# Side-chain preferences at an antibody interface with a Leptospira PF04314 family protein

The starting design was an antibody Fv set against the strands and adjoining loops of a PF04314 family protein from Leptospira. All structures and binding effects described here were model predictions, and experiments might show otherwise.

Target sequence: MFVFCHKTNPNPSLWTFPVPDVAKTTAVYGMIQNPFGKEVSIVSLESNQYKTVELHTMEIDKEGIKRMRKIDFPVLLQPNELIHLERGGTHLMLLDKQNRNEKLIITIQYSNGKIEKQEVEKKSL

Starting design: VH: QVQLVQSGAEVKKPGASVKVSCKASGLTHTSNIMNWVRQATGQGLEWMGWINLKAGVTGYAQKFQGRVTMTRNTSISTAYMELSSLRSEDTAVYYCARLNFSLTGDTLHYWGQGTTVTVSS VL: QSVLTQPPSVSAAPGQKVTISCSGSSSKIGPNGVSWYQQLPGTAPKLLIYDNSKRPSGIPDRFSGSKSGTSATLGITGLQTGDEADYYCGTDDGSVNQPYVFGGGTKLTVL

Predicted structure:
Amino acid sequence: MFVFCHKTNPNPSLWTFPVPDVAKTTAVYGMIQNPFGKEVSIVSLESNQYKTVELHTMEIDKEGIKRMRKIDFPVLLQPNELIHLERGGTHLMLLDKQNRNEKLIITIQYSNGKIEKQEVEKKSL
Amino acid sequence: QVQLVQSGAEVKKPGASVKVSCKASGLTHTSNIMNWVRQATGQGLEWMGWINLKAGVTGYAQKFQGRVTMTRNTSISTAYMELSSLRSEDTAVYYCARLNFSLTGDTLHYWGQGTTVTVSS
Amino acid sequence: QSVLTQPPSVSAAPGQKVTISCSGSSSKIGPNGVSWYQQLPGTAPKLLIYDNSKRPSGIPDRFSGSKSGTSATLGITGLQTGDEADYYCGTDDGSVNQPYVFGGGTKLTVL
């Protein structure tokens, strides 16, 4: 069974907070779901505005300090599995802003070759 | 300006291999996902496979599994498609094509000029 | 299987309009959007329409695209002799495990 995950996904897509124009990084939150009825991996993430898109998670080290850790690709997802992207947890880090195209788009490539493009909503306030 | 410049025409005998190159220039708001498409004379476009130029991961159309290998050399911004065990029905123009990550949808925005491969005895 | 079906040819006079259809498997043509490509003789394909209905910069608005149900349509108005070409639809056909597929192509003749 295939799930429509781009514009027809019934759950909220990706979003970000506004950042100053000079900022070279930003974080993206929301959800990424394996849209296939079978196991697949995410093999890459990319953006139309940033050179690098990384998946980060938050870990508490032995000293009780929260630190971000990059999750390496491929990222294996079970059928219909969701990655929740949230403040203080797992999220996308977008690095090295290269342009100010009117819309921020994330491209997700899966191990079966399918891609998914999601427009990132900019939340006000 | 993004430009995809492909290697020149090839004439091969059946059973040989051909390796077509595709060099990107005029950097680069392009996706790292590159596709290869071929077109036999008087025929339609046929998708062959993709390579993610950053990750090095590939996926091939079933028809070409076992005969096609796609690679890249990131230091010179060049992708390669090698097709082995050539037959006369492999005579075609071979294109590289690349997504524009600023456009929505799944689309092949940038195309190389094509490389003619002729397989004849 | 998963070939997008297009009429093999269409024709019309200069100044007229044509539509070219593109049909996929049952209910899921173009889950990631349908694109249309123009191929002039001896040249590489050129993107005309992406994401069902959007035009890249430089494509005049007499080219239009739409998607309805199981099919997509390319519309060309104000036909010019320079529009004589082959036209292909392309998409991720959700009915097959293949990331991209093209229609069989439509030869447009401007008479």

With residues numbered sequentially along each chain, heavy-chain S31 and N32 hydrogen-bonded to target E46, and heavy-chain N52 to target S44 and Q109. Heavy-chain I33 and W50 covered target Q109, G113 and I115, while CDR-H3 reached from target N48 to K117. Light-chain D92 formed a salt bridge with target K114.

## CDR-H3 and the neighbouring light-chain loops

The first step combined heavy-chain F101Y and D106N in CDR-H3 with light-chain N32S in CDR-L1, and computed binding went up. F101 had rested against target S47 and N48; tyrosine kept the N48 contact and added a hydrogen bond to E46. N106 packed against target I115, which aspartate had only grazed, while light-chain position 32 remained marginal. The pose also shifted and gained hydrogen bonds elsewhere, so this step could credit no single substitution. All three entered the parent sequence, the best design so far.

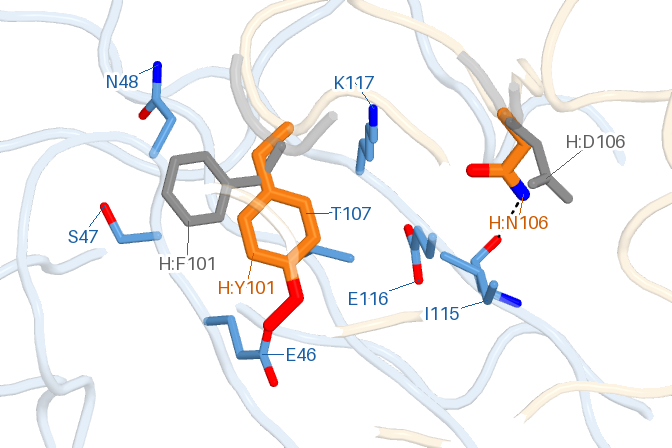
Heavy-chain F101Y and D106N near target E46, N48 and I115, with old side chains gray, new ones orange and target residues blue. In every panel, a dashed line is a polar contact in that particular model; the text goes by what most predictions agree on, which may be fewer bonds.

Reversing one of them, heavy-chain N106D, was predicted to impair binding severely. Asparagine had lain against target I115, whereas the aspartate variant could not be placed reliably. A charge may be costly to bury beside that hydrophobic side chain, at least in this background, and N106 was retained.

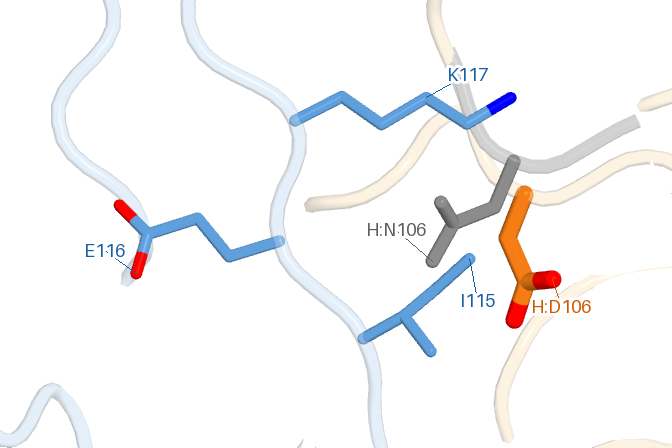
Heavy-chain N106D beside target I115, E116 and K117.

With light-chain G94W in CDR-L3, the modelled interaction got weaker. Glycine had scarcely reached target K114, and tryptophan found new packing against target P35 and F36. However, heavy-chain hydrogen bonds to target G113, K51 and N48 disappeared, suggesting that accommodating the ring disturbed the main interface. Glycine stayed.

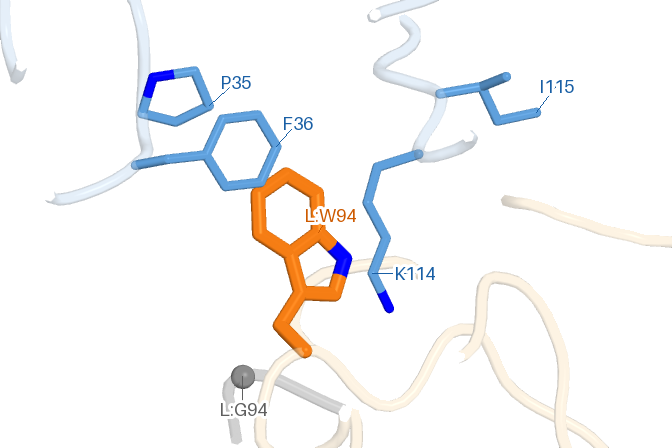
Light-chain G94W with target P35, F36 and K114.

Heavy-chain S102Y in CDR-H3 was predicted to be deleterious and was set aside. Serine had hydrogen-bonded to target N48 and E102; tyrosine packed against both and bonded to N99 and the N48 backbone. The pose shifted, losing hydrogen bonds to target G113, K114 and K117, which may have outweighed the local gains.

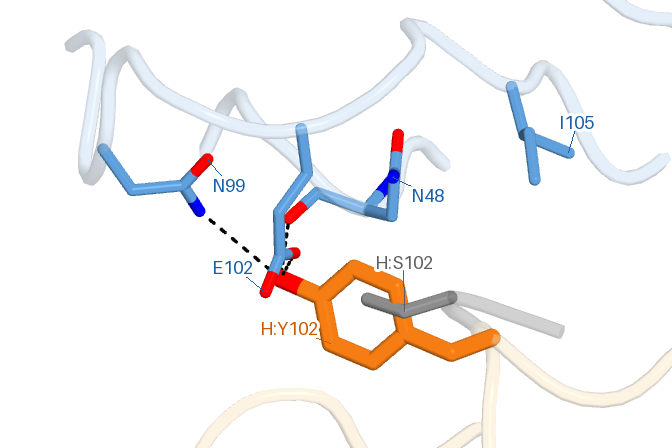
Heavy-chain S102Y among target N48, N99 and E102.

Light-chain D93N in CDR-L3 sent computed binding sharply down, leaving the parent sequence unchanged. The backbone hydrogen bond to target K114 passed from position 93 to light-chain G94, and other contacts with target N112, G113 and K114 were lost. Since the two side chains are similar in shape, the negative charge may have helped hold this loop near the lysine.

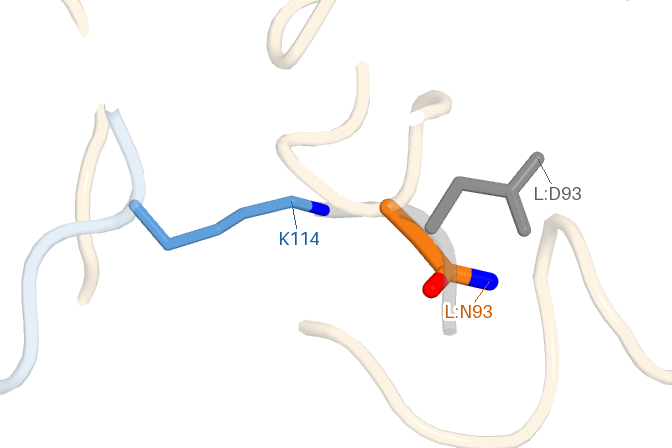
Light-chain D93N next to target K114.

## CDR-L1 and CDR-H2

The variant carrying light-chain P31A in CDR-L1 was predicted to bind much more weakly and was dropped. Proline had made no stable contact with the target, yet alanine left the binding pose uncertain. Contacts did not explain this, although the rigid proline ring may have maintained the shape of the loop.

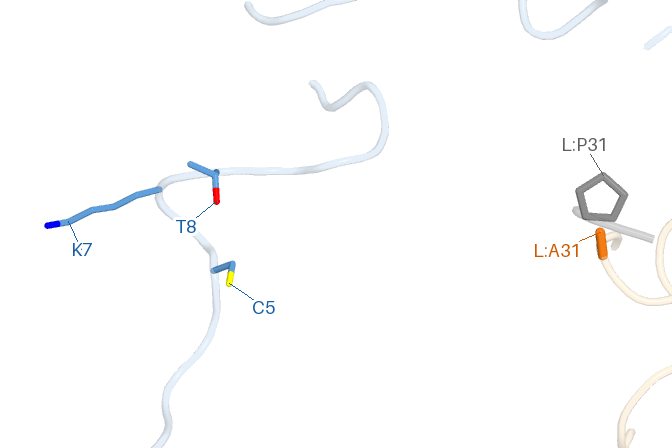
Light-chain P31A with target C5, K7 and T8.

Heavy-chain N52K in CDR-H2 was predicted to be strongly deleterious. The compact amide had hydrogen-bonded to target S44, E46 and Q109, and no dependable pose emerged with lysine. Although lysine might seem a good partner for E46, it is longer and its side chain cannot accept hydrogen bonds, so it probably could not reproduce this network. N52 remained.

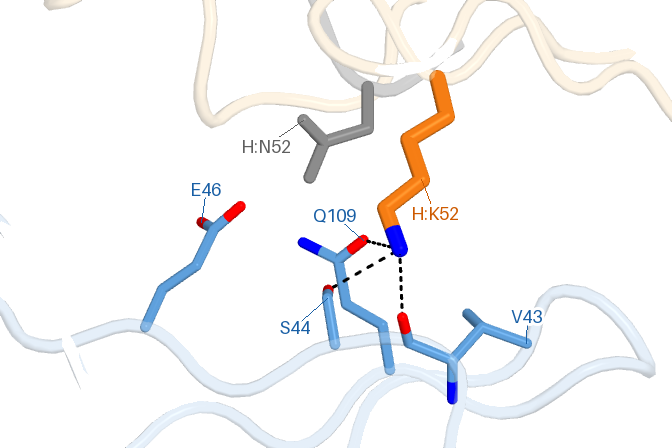
Heavy-chain N52K facing target S44, E46 and Q109.

## The base of CDR-H3 and the flanking contacts

Heavy-chain L99I, at the base of CDR-H3, made the modelled interaction much stronger and was carried forward. Leucine had packed against target I115, whereas isoleucine only brushed E46, T107, I115 and K117. The pose shifted, and heavy-chain H29 now hydrogen-bonded to the backbone of target S47 and Y50 and lay against K51, although some hydrogen bonds elsewhere were lost. The benefit therefore seemed indirect: branching closer to the backbone may have reseated the Fv and brought CDR-H1 further into play.

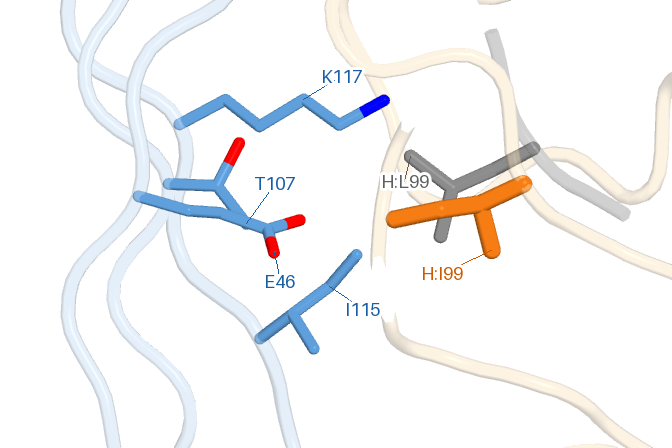
Heavy-chain L99I with target E46, T107, I115 and K117.

On this new parent sequence, light-chain D93W was predicted to impair binding greatly and was rejected. As with asparagine, the backbone hydrogen bond to target K114 moved to light-chain G94; this time the salt bridge from light-chain D92 also broke. Tryptophan hardly met the lysine, and its bulk apparently offered no substitute for aspartate.

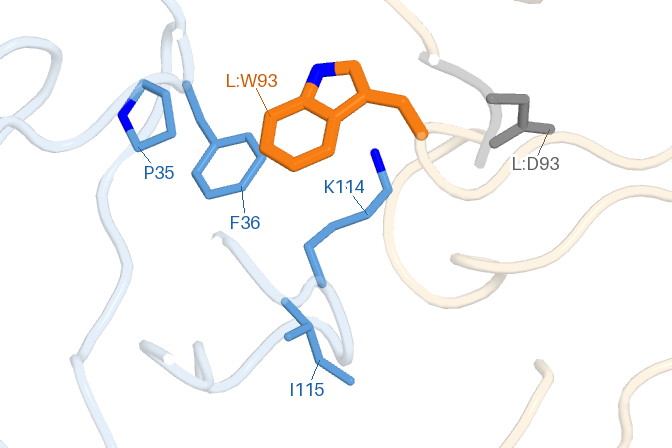
Light-chain D93W near target F36 and K114, with the old binder laid onto the new pose.

Computed binding went down with heavy-chain V57I in CDR-H2. The longer side chain turned a glancing contact with target V43 into proper packing, and heavy-chain W50 regained its hydrogen bond to the target G113 backbone. These gains left the outcome unexplained, and valine was kept.

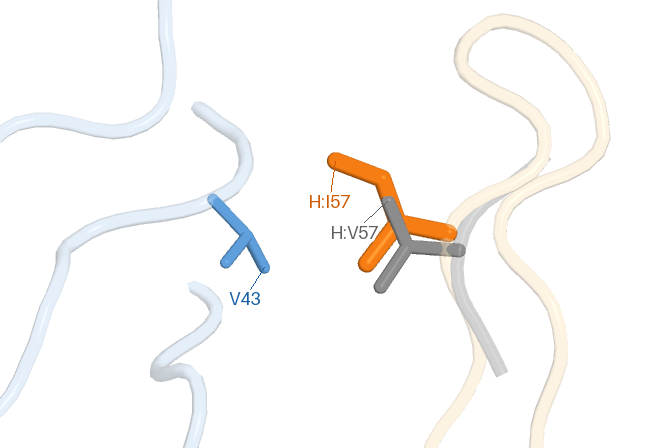
Heavy-chain V57I beside target V43.

With heavy-chain Y101L in CDR-H3, the Fv was predicted to bind more tightly, and this variant became the parent sequence. Tyrosine had by then been packing against target E46, S47 and N48 without its earlier hydrogen bond. Leucine kept those contacts and added T107, suggesting that a branched aliphatic group fitted better than the ring. Heavy-chain I99 also settled against target I115 and light-chain N97 against target N112, although a backbone hydrogen bond to K117 was lost.

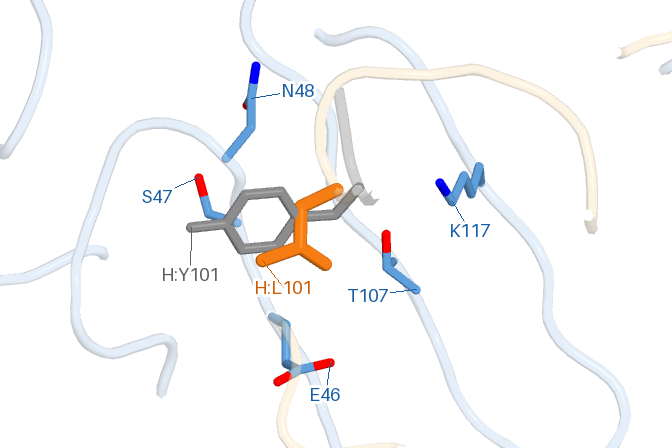
Heavy-chain Y101L among target E46, S47, N48 and T107.

## CDR-L3 along target N112 to K114

Light-chain G94Q weakened the modelled interaction and was not adopted. Glutamine, like glycine, only skimmed target K114, while light-chain D93 lost its hydrogen bond there and heavy-chain I99 and N106 lost their packing against target I115. Together with the tryptophan result, this suggested that the position benefited from the small size or backbone freedom of glycine.

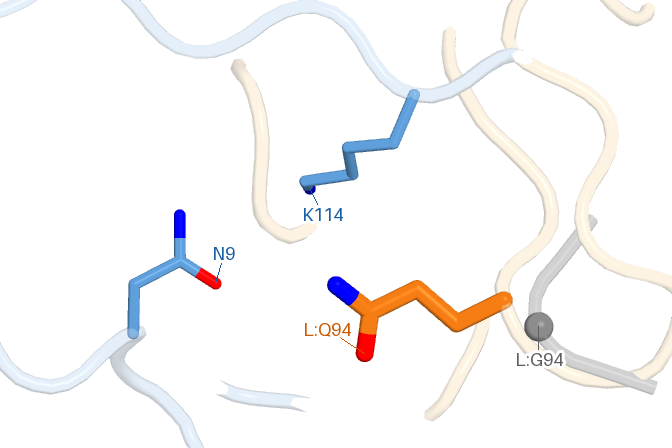
Light-chain G94Q with target N9 and K114.

The next step, light-chain P99V, was predicted to be roughly neutral, so proline stayed. Both residues lay against target G113, where a small nonpolar side chain seemed sufficient. Packing was lost elsewhere, at target I115 and N112, without an evident cost.

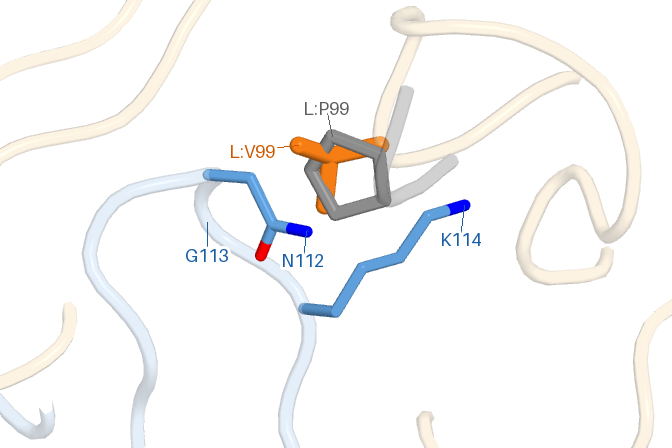
Light-chain P99V beside target N112, G113 and K114.

## CDR-H1 and the CDR3 loops

Heavy-chain H29F in CDR-H1, heavy-chain T104Y in CDR-H3 and light-chain D93G were introduced together, and computed binding fell steeply. Histidine had bonded to the backbone of target S47 and Y50 and packed against N48, K51 and Q98; phenylalanine, lacking ring nitrogens, held no lasting contact. Position 104 stayed peripheral near target K117, and G93 lost the backbone hydrogen bond to target K114. The cost could not be assigned to any one substitution, and none was kept.

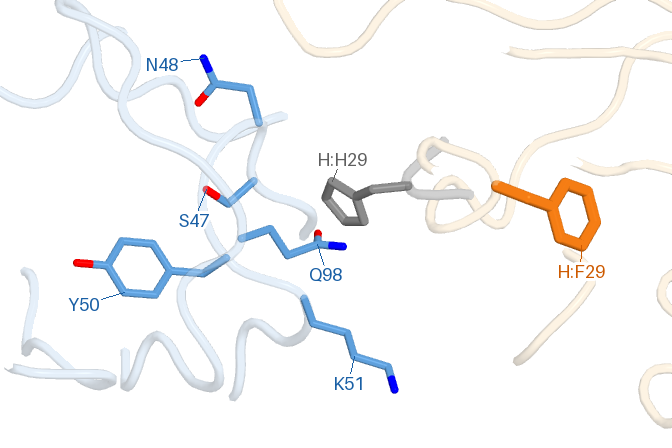
Heavy-chain H29F with target S47, N48, Y50, K51 and Q98.

Heavy-chain N100L in CDR-H3 was predicted to impair binding, and the parent sequence stood. The backbone hydrogen bond to target K117 survived, but heavy-chain H29 exchanged its contacts with target S47, Y50 and K51 for a hydrogen bond to target N99. Asparagine may thus have supported the arrangement of the heavy-chain loops.

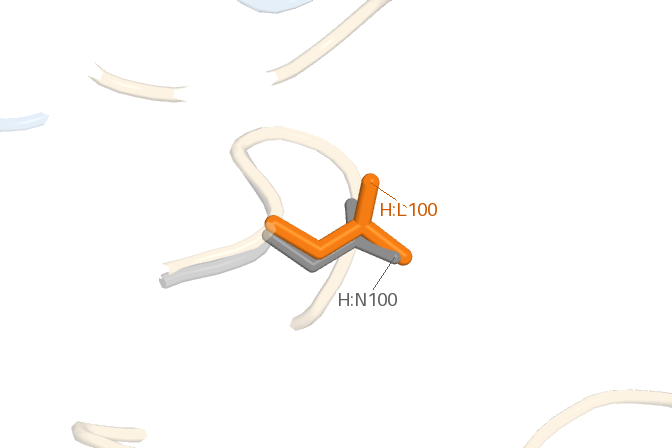
Heavy-chain N100L, with no target residue close enough to be drawn.

## The interface as a whole

The best design carried heavy-chain L99I, F101L and D106N and light-chain N32S. It had a confidently modelled interface and was predicted to bind far more tightly than the starting design.

Final design: VH: QVQLVQSGAEVKKPGASVKVSCKASGLTHTSNIMNWVRQATGQGLEWMGWINLKAGVTGYAQKFQGRVTMTRNTSISTAYMELSSLRSEDTAVYYCARINLSLTGNTLHYWGQGTTVTVSS VL: QSVLTQPPSVSAAPGQKVTISCSGSSSKIGPSGVSWYQQLPGTAPKLLIYDNSKRPSGIPDRFSGSKSGTSATLGITGLQTGDEADYYCGTDDGSVNQPYVFGGGTKLTVL

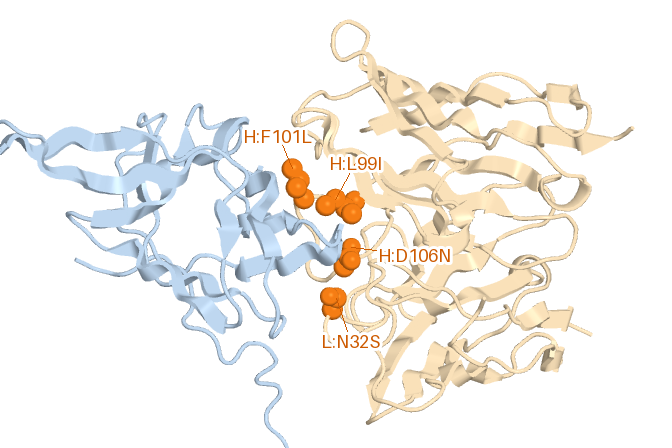
The final complex, with the target pale blue, the binder pale orange and side chains that differ from the start as orange spheres.

The predictions favored compact polar residues facing target S44, E46 and Q109, supplied by heavy-chain S31, N32 and N52, with heavy-chain H29 bonding to the backbone of target S47 and Y50. Heavy-chain I33 and W50 provided nonpolar cover but were never varied. In CDR-H3, the preferred residues were isoleucine at 99 and neutral asparagine at 106 against target I115, asparagine at 100, leucine at 101 reaching target T107, and a small serine at 102, while the loop backbone held target K117. Around target K114, the favored arrangement was the acidic light-chain pair D92 and D93 followed by glycine, with either proline or valine at light-chain 99.

The predictions argued against lysine at heavy-chain 52, aspartate at heavy-chain 106, and the loss of light-chain P31 or D93. They also disfavored extra bulk at heavy-chain 57 and 102 and light-chain 94, where new local contacts came with weaker computed binding.